Side-chain replacements in a minibinder against Chloroflexota Crp

A methionine on one of the target's helices lies at the heart of this binding site, with leucines, a valine and an isoleucine nearby and charged side chains around them. The target is the DNA-binding transcriptional dual regulator Crp from Chloroflexota, and the sequence used may represent a single domain of it.

Target sequence: MHLEKCKDVLRSGTLFRDLNEIYLDLVLMVCEEVTYSAGEVIFRQGDPGDALYIIASGAVDIVLEPNQAADPPLVIASLEQYATFGETILIEEGHRTATARCRVPTTLLRVPGERMVQLTNDYPEIGFCIMRSMAAELTQKLNLANMNLRAHMSAAASPVPE

Starting minibinder, 90 residues: DDDDDDDDDDKEKYRKILKKIEKKNDEYVEELEKIKKKGDEDAYDKAVKKVYKEAWDRIDKYKDEVSYHNFTALKKKGYKQLVIKIRALN

Backbone model:
């Protein structure tokens, strides 16, 4: 993917879109392009978080692995072009809470977490813009989760017959 | 000789290191300009990505040669200057 296309992906993504052009170039400095085939796993639930990702093209399913091996995995989100995932590494070190799997051939921008944290510390203006955008994105994800929980509680009041 | 004295304070070390960073940034930009003039856009894009990685790693290795405060200033000026100069090529 050409550098100008990479920069367009950063501009179009929710996490970096409020950055000015110089700050976008600084983020581009630490990015890498990675590609996956359909069905490939980007990271598994329980893996140490080491990067965040932006979808340049393709689609990624966010999957909760079952507690019991007989149960099917639960797709909790289907992410499309320009969506960001794995961004919680910017808040706290930790392990992935879900599996990320490519539904189709997918090209990602990978942002190493250590370098992104260094960059936000060196340029507080970048850090502020990113944290504000991330807070908005996480709030939206929480609202969707609350709506799904409400729907589940409604379905539980009228259980599906075996 | 006086400018290369080991008795230099943190500020003098900062200035010497910044000059080295700026000189290397100029060398990177000169090489990128030569590659850009050849007209191979893929080669140029790969060269820019390589320069970004090399510059980040090179500046980071000065971490313990100055105070934390001045190392942060080195990174801030060094990275920003490089991206501005590369942007000017385009």
């Amino acid at each position: 993917m050409h550098l100008e296309k990479c920069k367009d992906v950063l501009r179009s993504g929710t996490l970096f879109r409020d950055l000015n052009e110089i700050y976008l170039d600084l983020v581009l400095m630490v990015c890498e392009e990675v590609t996956y085939s359909a069905g490939e796993v980007i990271f598994r639930q329980g893996d140490p978080g080491d990067a965040l990702y932006i979808i340049a093209s393709g689609a990624v399913d966010i999957v909760l692995e079952p507690n019991q091996a007989a149960d099917p995995p639960l797709v909790i989100a289907s992410l499309e072009q320009y969506a960001t995932f794995g961004e919680t590494i910017l808040i706290e070190e930790g392990h992935r809470t879900a599996t990320a799997r490519c539904r189709v051939p997918t090209t990602l921008l990978r942002v190493p977490g250590e370098r992104m944290v260094q960059l936000t510390n060196d340029y507080p203006e970048i850090g502020f813009c990113i944290m504000r955008s991330m807070a908005a994105e996480l709030t939206q994800k929480l609202n969707l989760a609350n709506m799904n929980l409400r729907a589940h509680m409604s379905a539980a009041a009228s259980p599906v017959p075996e | 000789d006086d400018d290369d004295d080991d008795d230099d304070d943190d500020k003098e070390k900062y200035r010497k290191i910044l000059k080295k960073i700026e000189k290397k940034n100029d060398e990177y930009v000169e090489e990128l300009e030569k590659i850009k003039k050849k007209g191979d856009e893929d080669a140029y894009d790969k060269a820019v990505k390589k320069v970004y990685k090399e510059a980040w790693d090179r500046i980071d290795k000065y971490k313990d040669e100055v105070s934390y405060h001045n190392f942060t200033a080195l990174k801030k000026k060094g990275y920003k200057q490089l991206v501005i100069k590369i942007r000017a090529l385009n």

Structures and outcomes alike are computed, so each verdict rests on a predicted interface and not on an experiment.

The starting binder meets the target with its second and third helices. Binder residues Y52, W56 and Y79 gather around the methionine, target M29. In helix 2, D45, V48 and K49 lie against the target's N-terminus, and D57 pairs with target R115. In helix 3, K75, K76 and K80 engage the target's D122 and Y123, while V83, I84 and R87 follow the target helix from E21 to L26. Each mutant is compared with the parent sequence, meaning the best design at that point.

The mutant combining Y52W, W56V and Y79F comes out far behind in the prediction. In the parent sequence, all of these aromatic side chains rest on target M29, and W56 also reaches target V30, R115 and Q118. The mutant cannot be placed reliably on the target, so its contacts are unknown. Reshaping the whole cluster at once probably spoils its fit around the methionine, but no single replacement can be blamed. None is kept.

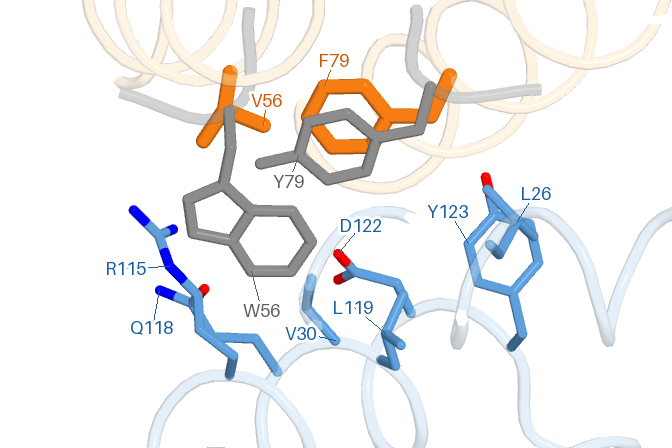
Binder replacements W56V and Y79F near target L26, V30, R115, Q118 and Y123, with old side chains in gray, new ones in orange and target residues in blue. Only one of the repeated predictions is pictured each time, with dashes for its possible hydrogen bonds; the description keeps to bonds found in a majority of the models.

With K49F in helix 2 and K75R in helix 3, the binder is predicted to bind more tightly. K49 touches target L3 and hydrogen bonds to the backbone of target M1. The phenylalanine gives up that bond but lies against target L3, C6 and L28, a nonpolar patch well suited to an aromatic ring. At binder position 75, arginine preserves the salt bridge with target D122 and adds contact with target Q118. Either replacement could account for the gain, and both enter the parent sequence.

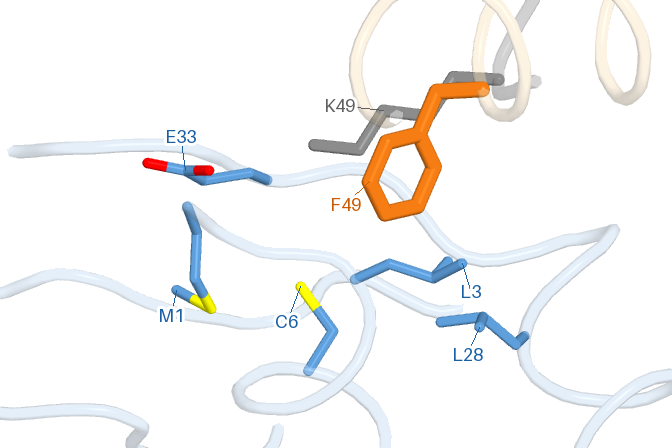
Binder replacement K49F with target M1, L3, C6, L28 and E33.

K76R, alone in helix 3, is predicted to be advantageous. The lysine lies against target D122 and Y123, with its backbone hydrogen bonded to the tyrosine. Arginine retains the interactions with Y123 and adds a hydrogen bond to the backbone of target D122 and a salt bridge with target E125. Its longer reach and broad guanidinium group probably suit this acidic edge better than the amine of lysine does. K76R is carried forward.

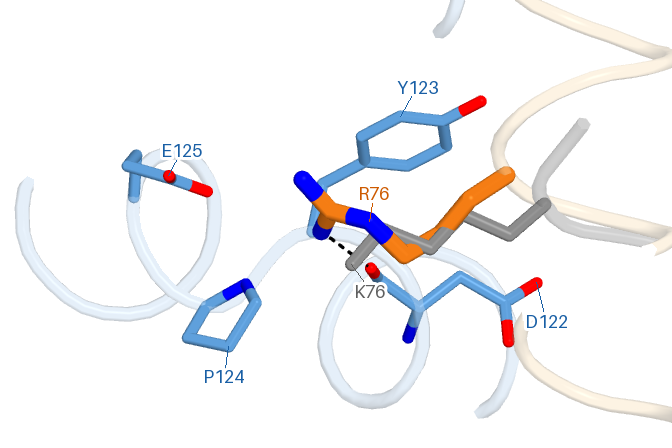
Binder replacement K76R beside target D122, Y123, P124 and E125.

Pairing R15K with T72R leaves the prediction about where it was. Binder position 15, in helix 1, has no lasting contact with the target as either residue. In helix 3, T72 only grazes target D122, whereas arginine reaches the backbone of target N121 and forms a hydrogen bond. The bond brings no evident benefit, and the parent sequence stays as it is.

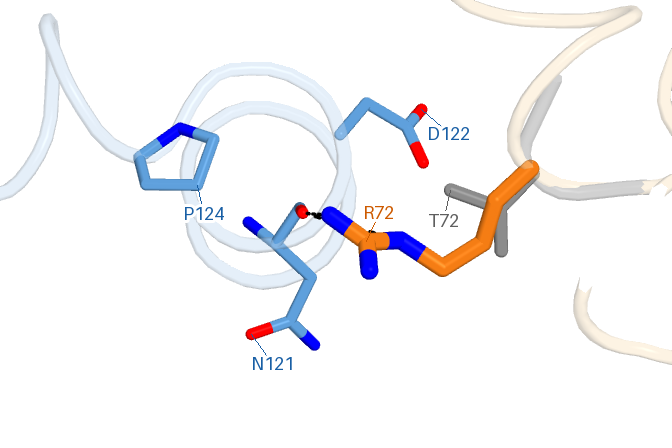
Binder replacement T72R with target N121, D122 and P124.

A mutant carrying D8E and T72R is predicted to be tolerated, without a gain. Neither acidic residue at binder position 8, in helix 1, engages the target steadily. R72 again exchanges the threonine's faint contact with target D122 for a hydrogen bond to the backbone of target N121. Neither replacement is retained.

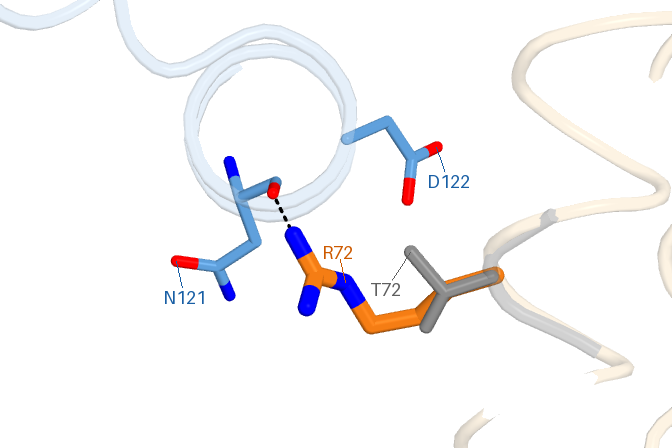
Binder replacement T72R next to target N121 and D122.

Y79L and V83R, both in helix 3, together underperform by a wide margin in silico. Leucine still touches target M29, as the tyrosine does. V83 sits against target D25 and L26, while the arginine forms a salt bridge with D25 and contacts M29 in place of L26. Elsewhere, binder W56 leaves target M29 and gains a hydrogen bond to target Q118, and the backbone of binder K80 loses its bond to target Y123. A smaller side chain and a new charge beside the nonpolar center may disturb the packing more than a salt bridge can repay, although their effects are not separated here. The parent sequence stands.

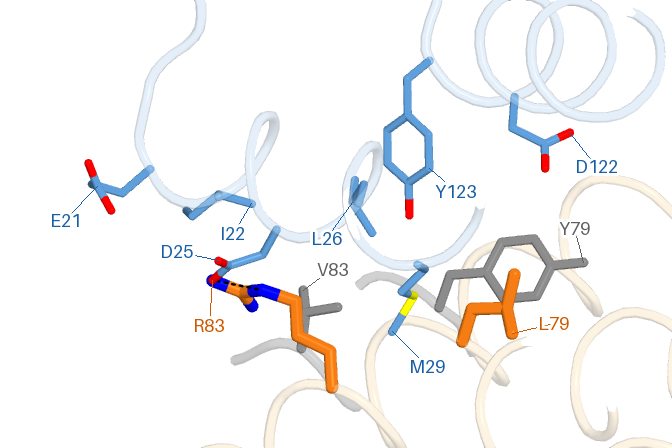
Binder replacements Y79L and V83R among target I22, D25, L26, M29 and Y123.

On its own, T72R comes out level with the parent sequence. The light contact with target D122 once more gives way to a hydrogen bond with the backbone of target N121. Such a bond at the rim of an interface may do little more than offset the cost of displacing water and restraining a flexible side chain. Threonine is kept.

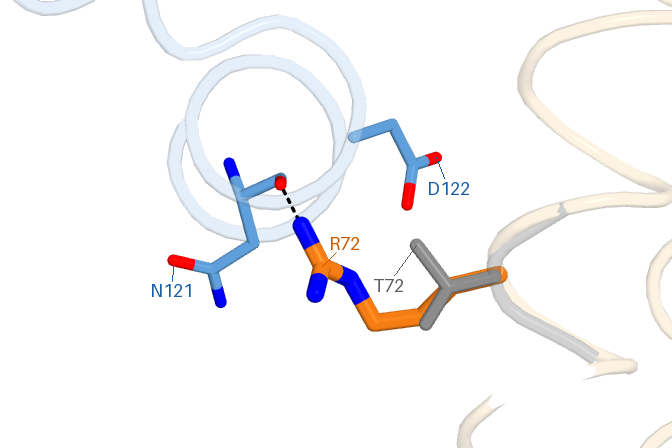
Binder position 72 as threonine and as arginine, with target N121 and D122.

The combination of D1N, K37A and T72R makes no appreciable difference to predicted binding. Binder position 1, at the start of the chain, and position 37, in helix 1, lack persistent target contacts before and after replacement. Here R72 forms a salt bridge with target D122 as well as its bond to the backbone of target N121. Even with this charge pair the mutant gains nothing clear, and it is set aside.

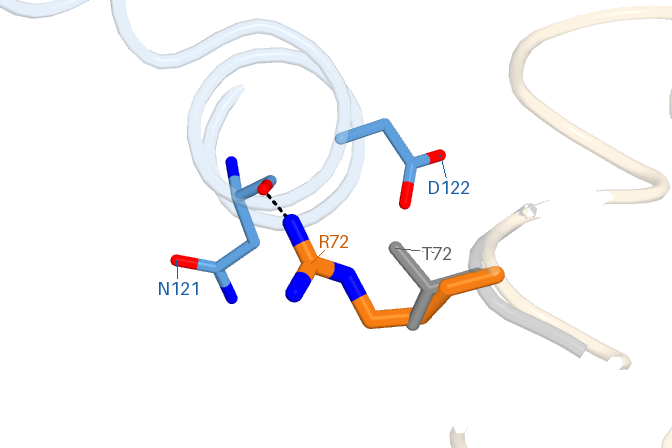
Target N121 and D122 alongside binder replacement T72R.

The mutant with F49V and R76Y is predicted to bind much more weakly. F49 covers target L3, C6 and L28, but valine scarcely reaches L3, and nearby binder Y52 also loses contact with target L28. Tyrosine at binder position 76 maintains the interactions with target Y123, yet lacks the arginine's bond to the backbone of target D122 and its salt bridge with target E125. Lost nonpolar packing and lost charge pairing may both contribute. The parent sequence keeps F49 and R76.

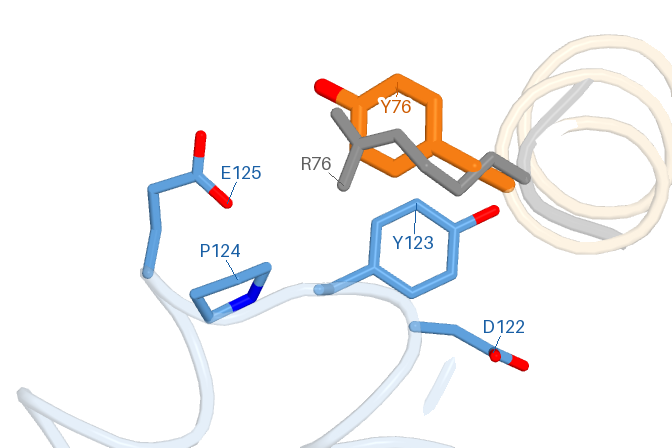
Binder replacement R76Y with target D122, Y123, P124 and E125.

Introducing D45F, W56Y and R87W is predicted to be severely damaging. In the parent sequence, D45 hydrogen bonds to target H2 and the backbone of target L3, W56 lies among target M29, V30, R115, Q118 and L119, and R87 forms salt bridges with target E21 and D25. The mutant docks differently, with F45 against target V30 and R115, Y56 against target I22, and W87 on target L3, C6 and L28. The polar contacts at the ends of the interface may help set the binder's orientation, though the simultaneous change at position 56 leaves this uncertain. The mutant is dropped.

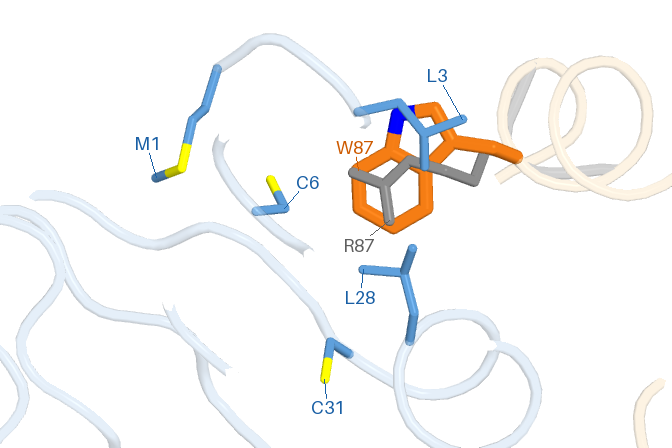
Binder replacement R87W with target M1, L3, C6, L28 and C31, the parent binder being superimposed on the mutant's pose.

D64N is neutral in the prediction. This binder loop residue has no stable contact with the target as either aspartate or asparagine. Elsewhere, binder K53 is no longer close to the like charge of target R115, and binder R87 stops packing against target D25, with no evident net effect. The replacement is not adopted.

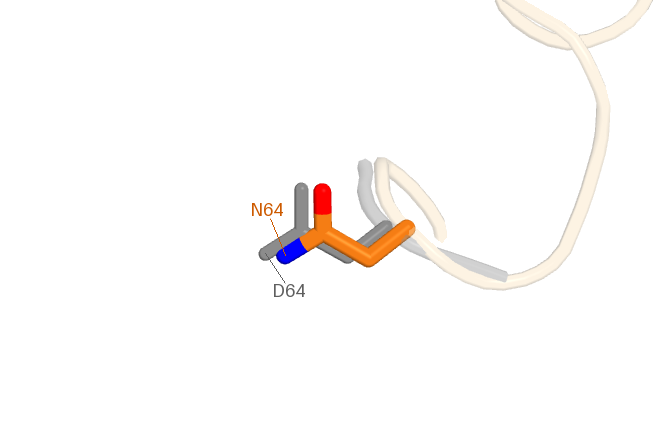
Binder replacement D64N, with no target residue near enough to be drawn.

Together, D45Q, Y52L and R75Y fall far behind the parent sequence in the prediction. The original residues serve different parts of the target: D45 bonds to H2 and the backbone of L3, Y52 rests on L28 and M29, and R75 touches Q118 and pairs with D122. No dependable arrangement of the mutant complex emerges. Removing these charges and an aromatic ring plausibly weakens several regions at once, but the share of each is unknown. The parent sequence is unchanged.

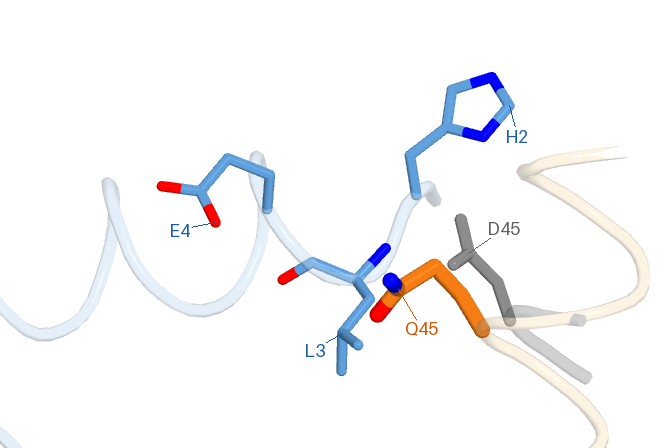
Binder replacement D45Q near target H2, L3 and E4, with the mutant superimposed on the parent's pose.

The mutant bearing D57N, K80E and I84L underperforms in silico. At binder position 57, a salt bridge with target R115 becomes a hydrogen bond. E80 still touches target Y123 and hydrogen bonds to it, but the bond from the binder's backbone is gone, as is the lysine's contact with target I22. L84 meets I22 more fully than the isoleucine does, while binder V83 loses target L26. A negative charge at position 80 may be a poor match for this largely acidic side of the site, although no mutant tests it alone. None of these replacements is carried forward.

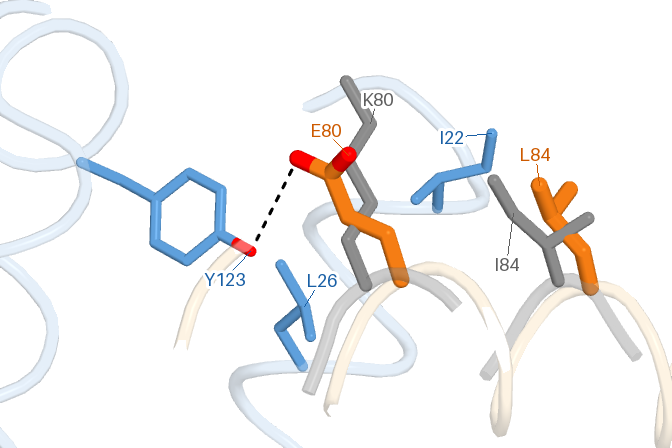
Binder replacements K80E and I84L with target I22, L26 and Y123.

With Y79V alone, the binder is predicted to bind more weakly. Valine remains in contact with target M29, but the backbone of binder K80 loses its hydrogen bond to target Y123, while binder W56 gains one to target Q118. The same shifts appear in the mutant containing Y79L. This suggests that touching the methionine is not enough, and that the bulk of the ring helps seat helix 3. Y79 stays.

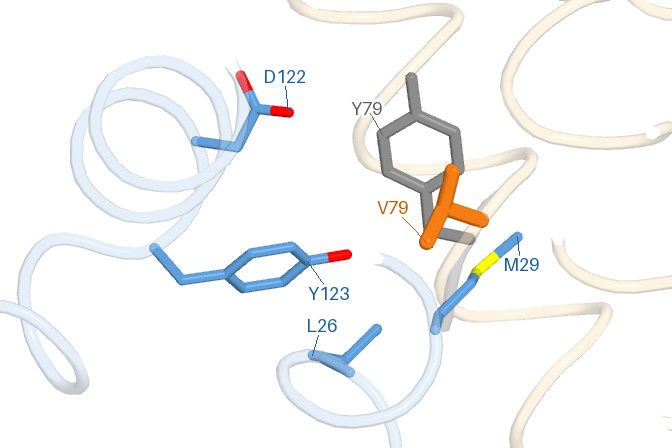
Binder replacement Y79V among target L26, M29, D122 and Y123.

The mutant combining R15K, W56L and I59V comes out ahead in the prediction. Leucine keeps the tryptophan's contacts with target M29, V30 and R115 and gives up those with Q118 and L119. The salt bridge to target R115 passes from binder D57 to D60, and binder K53 no longer sits near that arginine. Binder I84 settles against target I22, while R87 loses its packing against target D25. Binder positions 15 and 59 have no steady target contact in either form, so a closer fit around the smaller leucine is a plausible explanation. W56L is not tested alone, however, and I59V could act through the binder's own packing. All three replacements are kept.

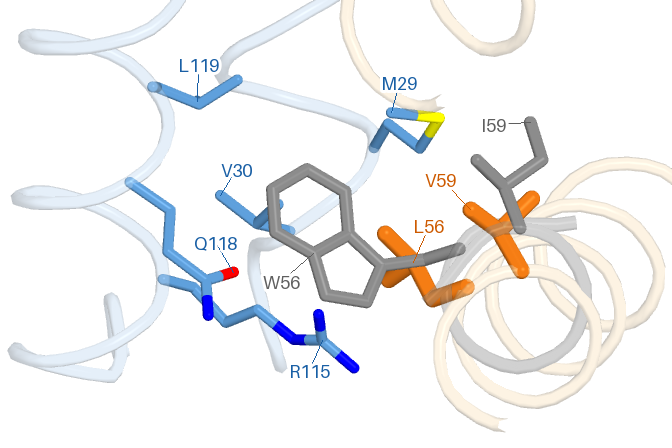
Binder replacements W56L and I59V with target M29, V30, R115, Q118 and L119.

This mutant is the best design overall and far outperforms the starting binder in silico, with a confidently predicted interface. It differs from the start by R15K, K49F, W56L, I59V, K75R and K76R.

Final sequence: DDDDDDDDDDKEKYKKILKKIEKKNDEYVEELEKIKKKGDEDAYDKAVFKVYKEALDRVDKYKDEVSYHNFTALRRKGYKQLVIKIRALN

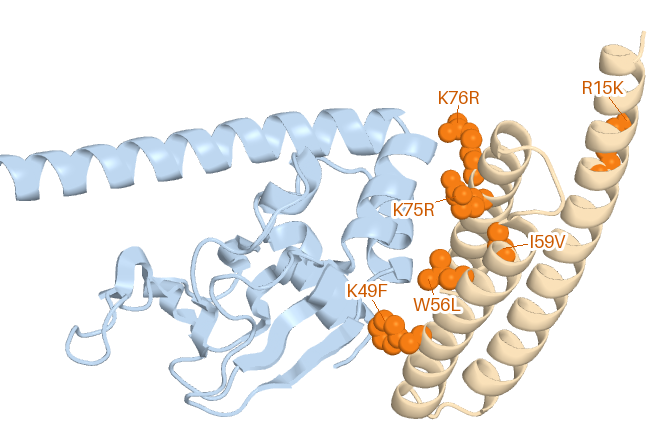
The whole final complex, with the target in pale blue, the binder in pale orange and side chains that differ from the start as orange spheres.

The predictions favor a binder that surrounds target M29 with hydrophobic side chains: tyrosines at positions 52 and 79 and leucine at 56, with V83 and I84 covering target L26 and I22 nearby. Size appears to matter differently at each position, since valine at 79 is damaging by itself, whereas the best design has leucine in place of tryptophan at 56. A large nonpolar residue such as phenylalanine at binder position 49 appears to suit the patch formed by target L3, C6 and L28, though it is only tested alongside other replacements.

Around this center, the predictions favor complementary polar residues. On binder helix 2, these are aspartates at 42 and 45 for target H2 and an aspartate within reach of target R115. On helix 3, they are arginine at 75 for target D122, arginine at 87 for target E21 and D25, and R76 and K80 against target Y123. Arginine at 76 is the only gain traced to a single replacement, although its added bonds to target D122 and E125 are not seen in the final model. Little comes from arginine at binder position 72 or from the replacements at 1, 8, 37 and 64. The changes to avoid, mostly on the evidence of combined replacements, are small aliphatic side chains at 49 or 79, arginine at 83, glutamate at 80, loss of the charges at 45, 75, 76 or 87, and remodelling the whole aromatic cluster around the target's methionine at once.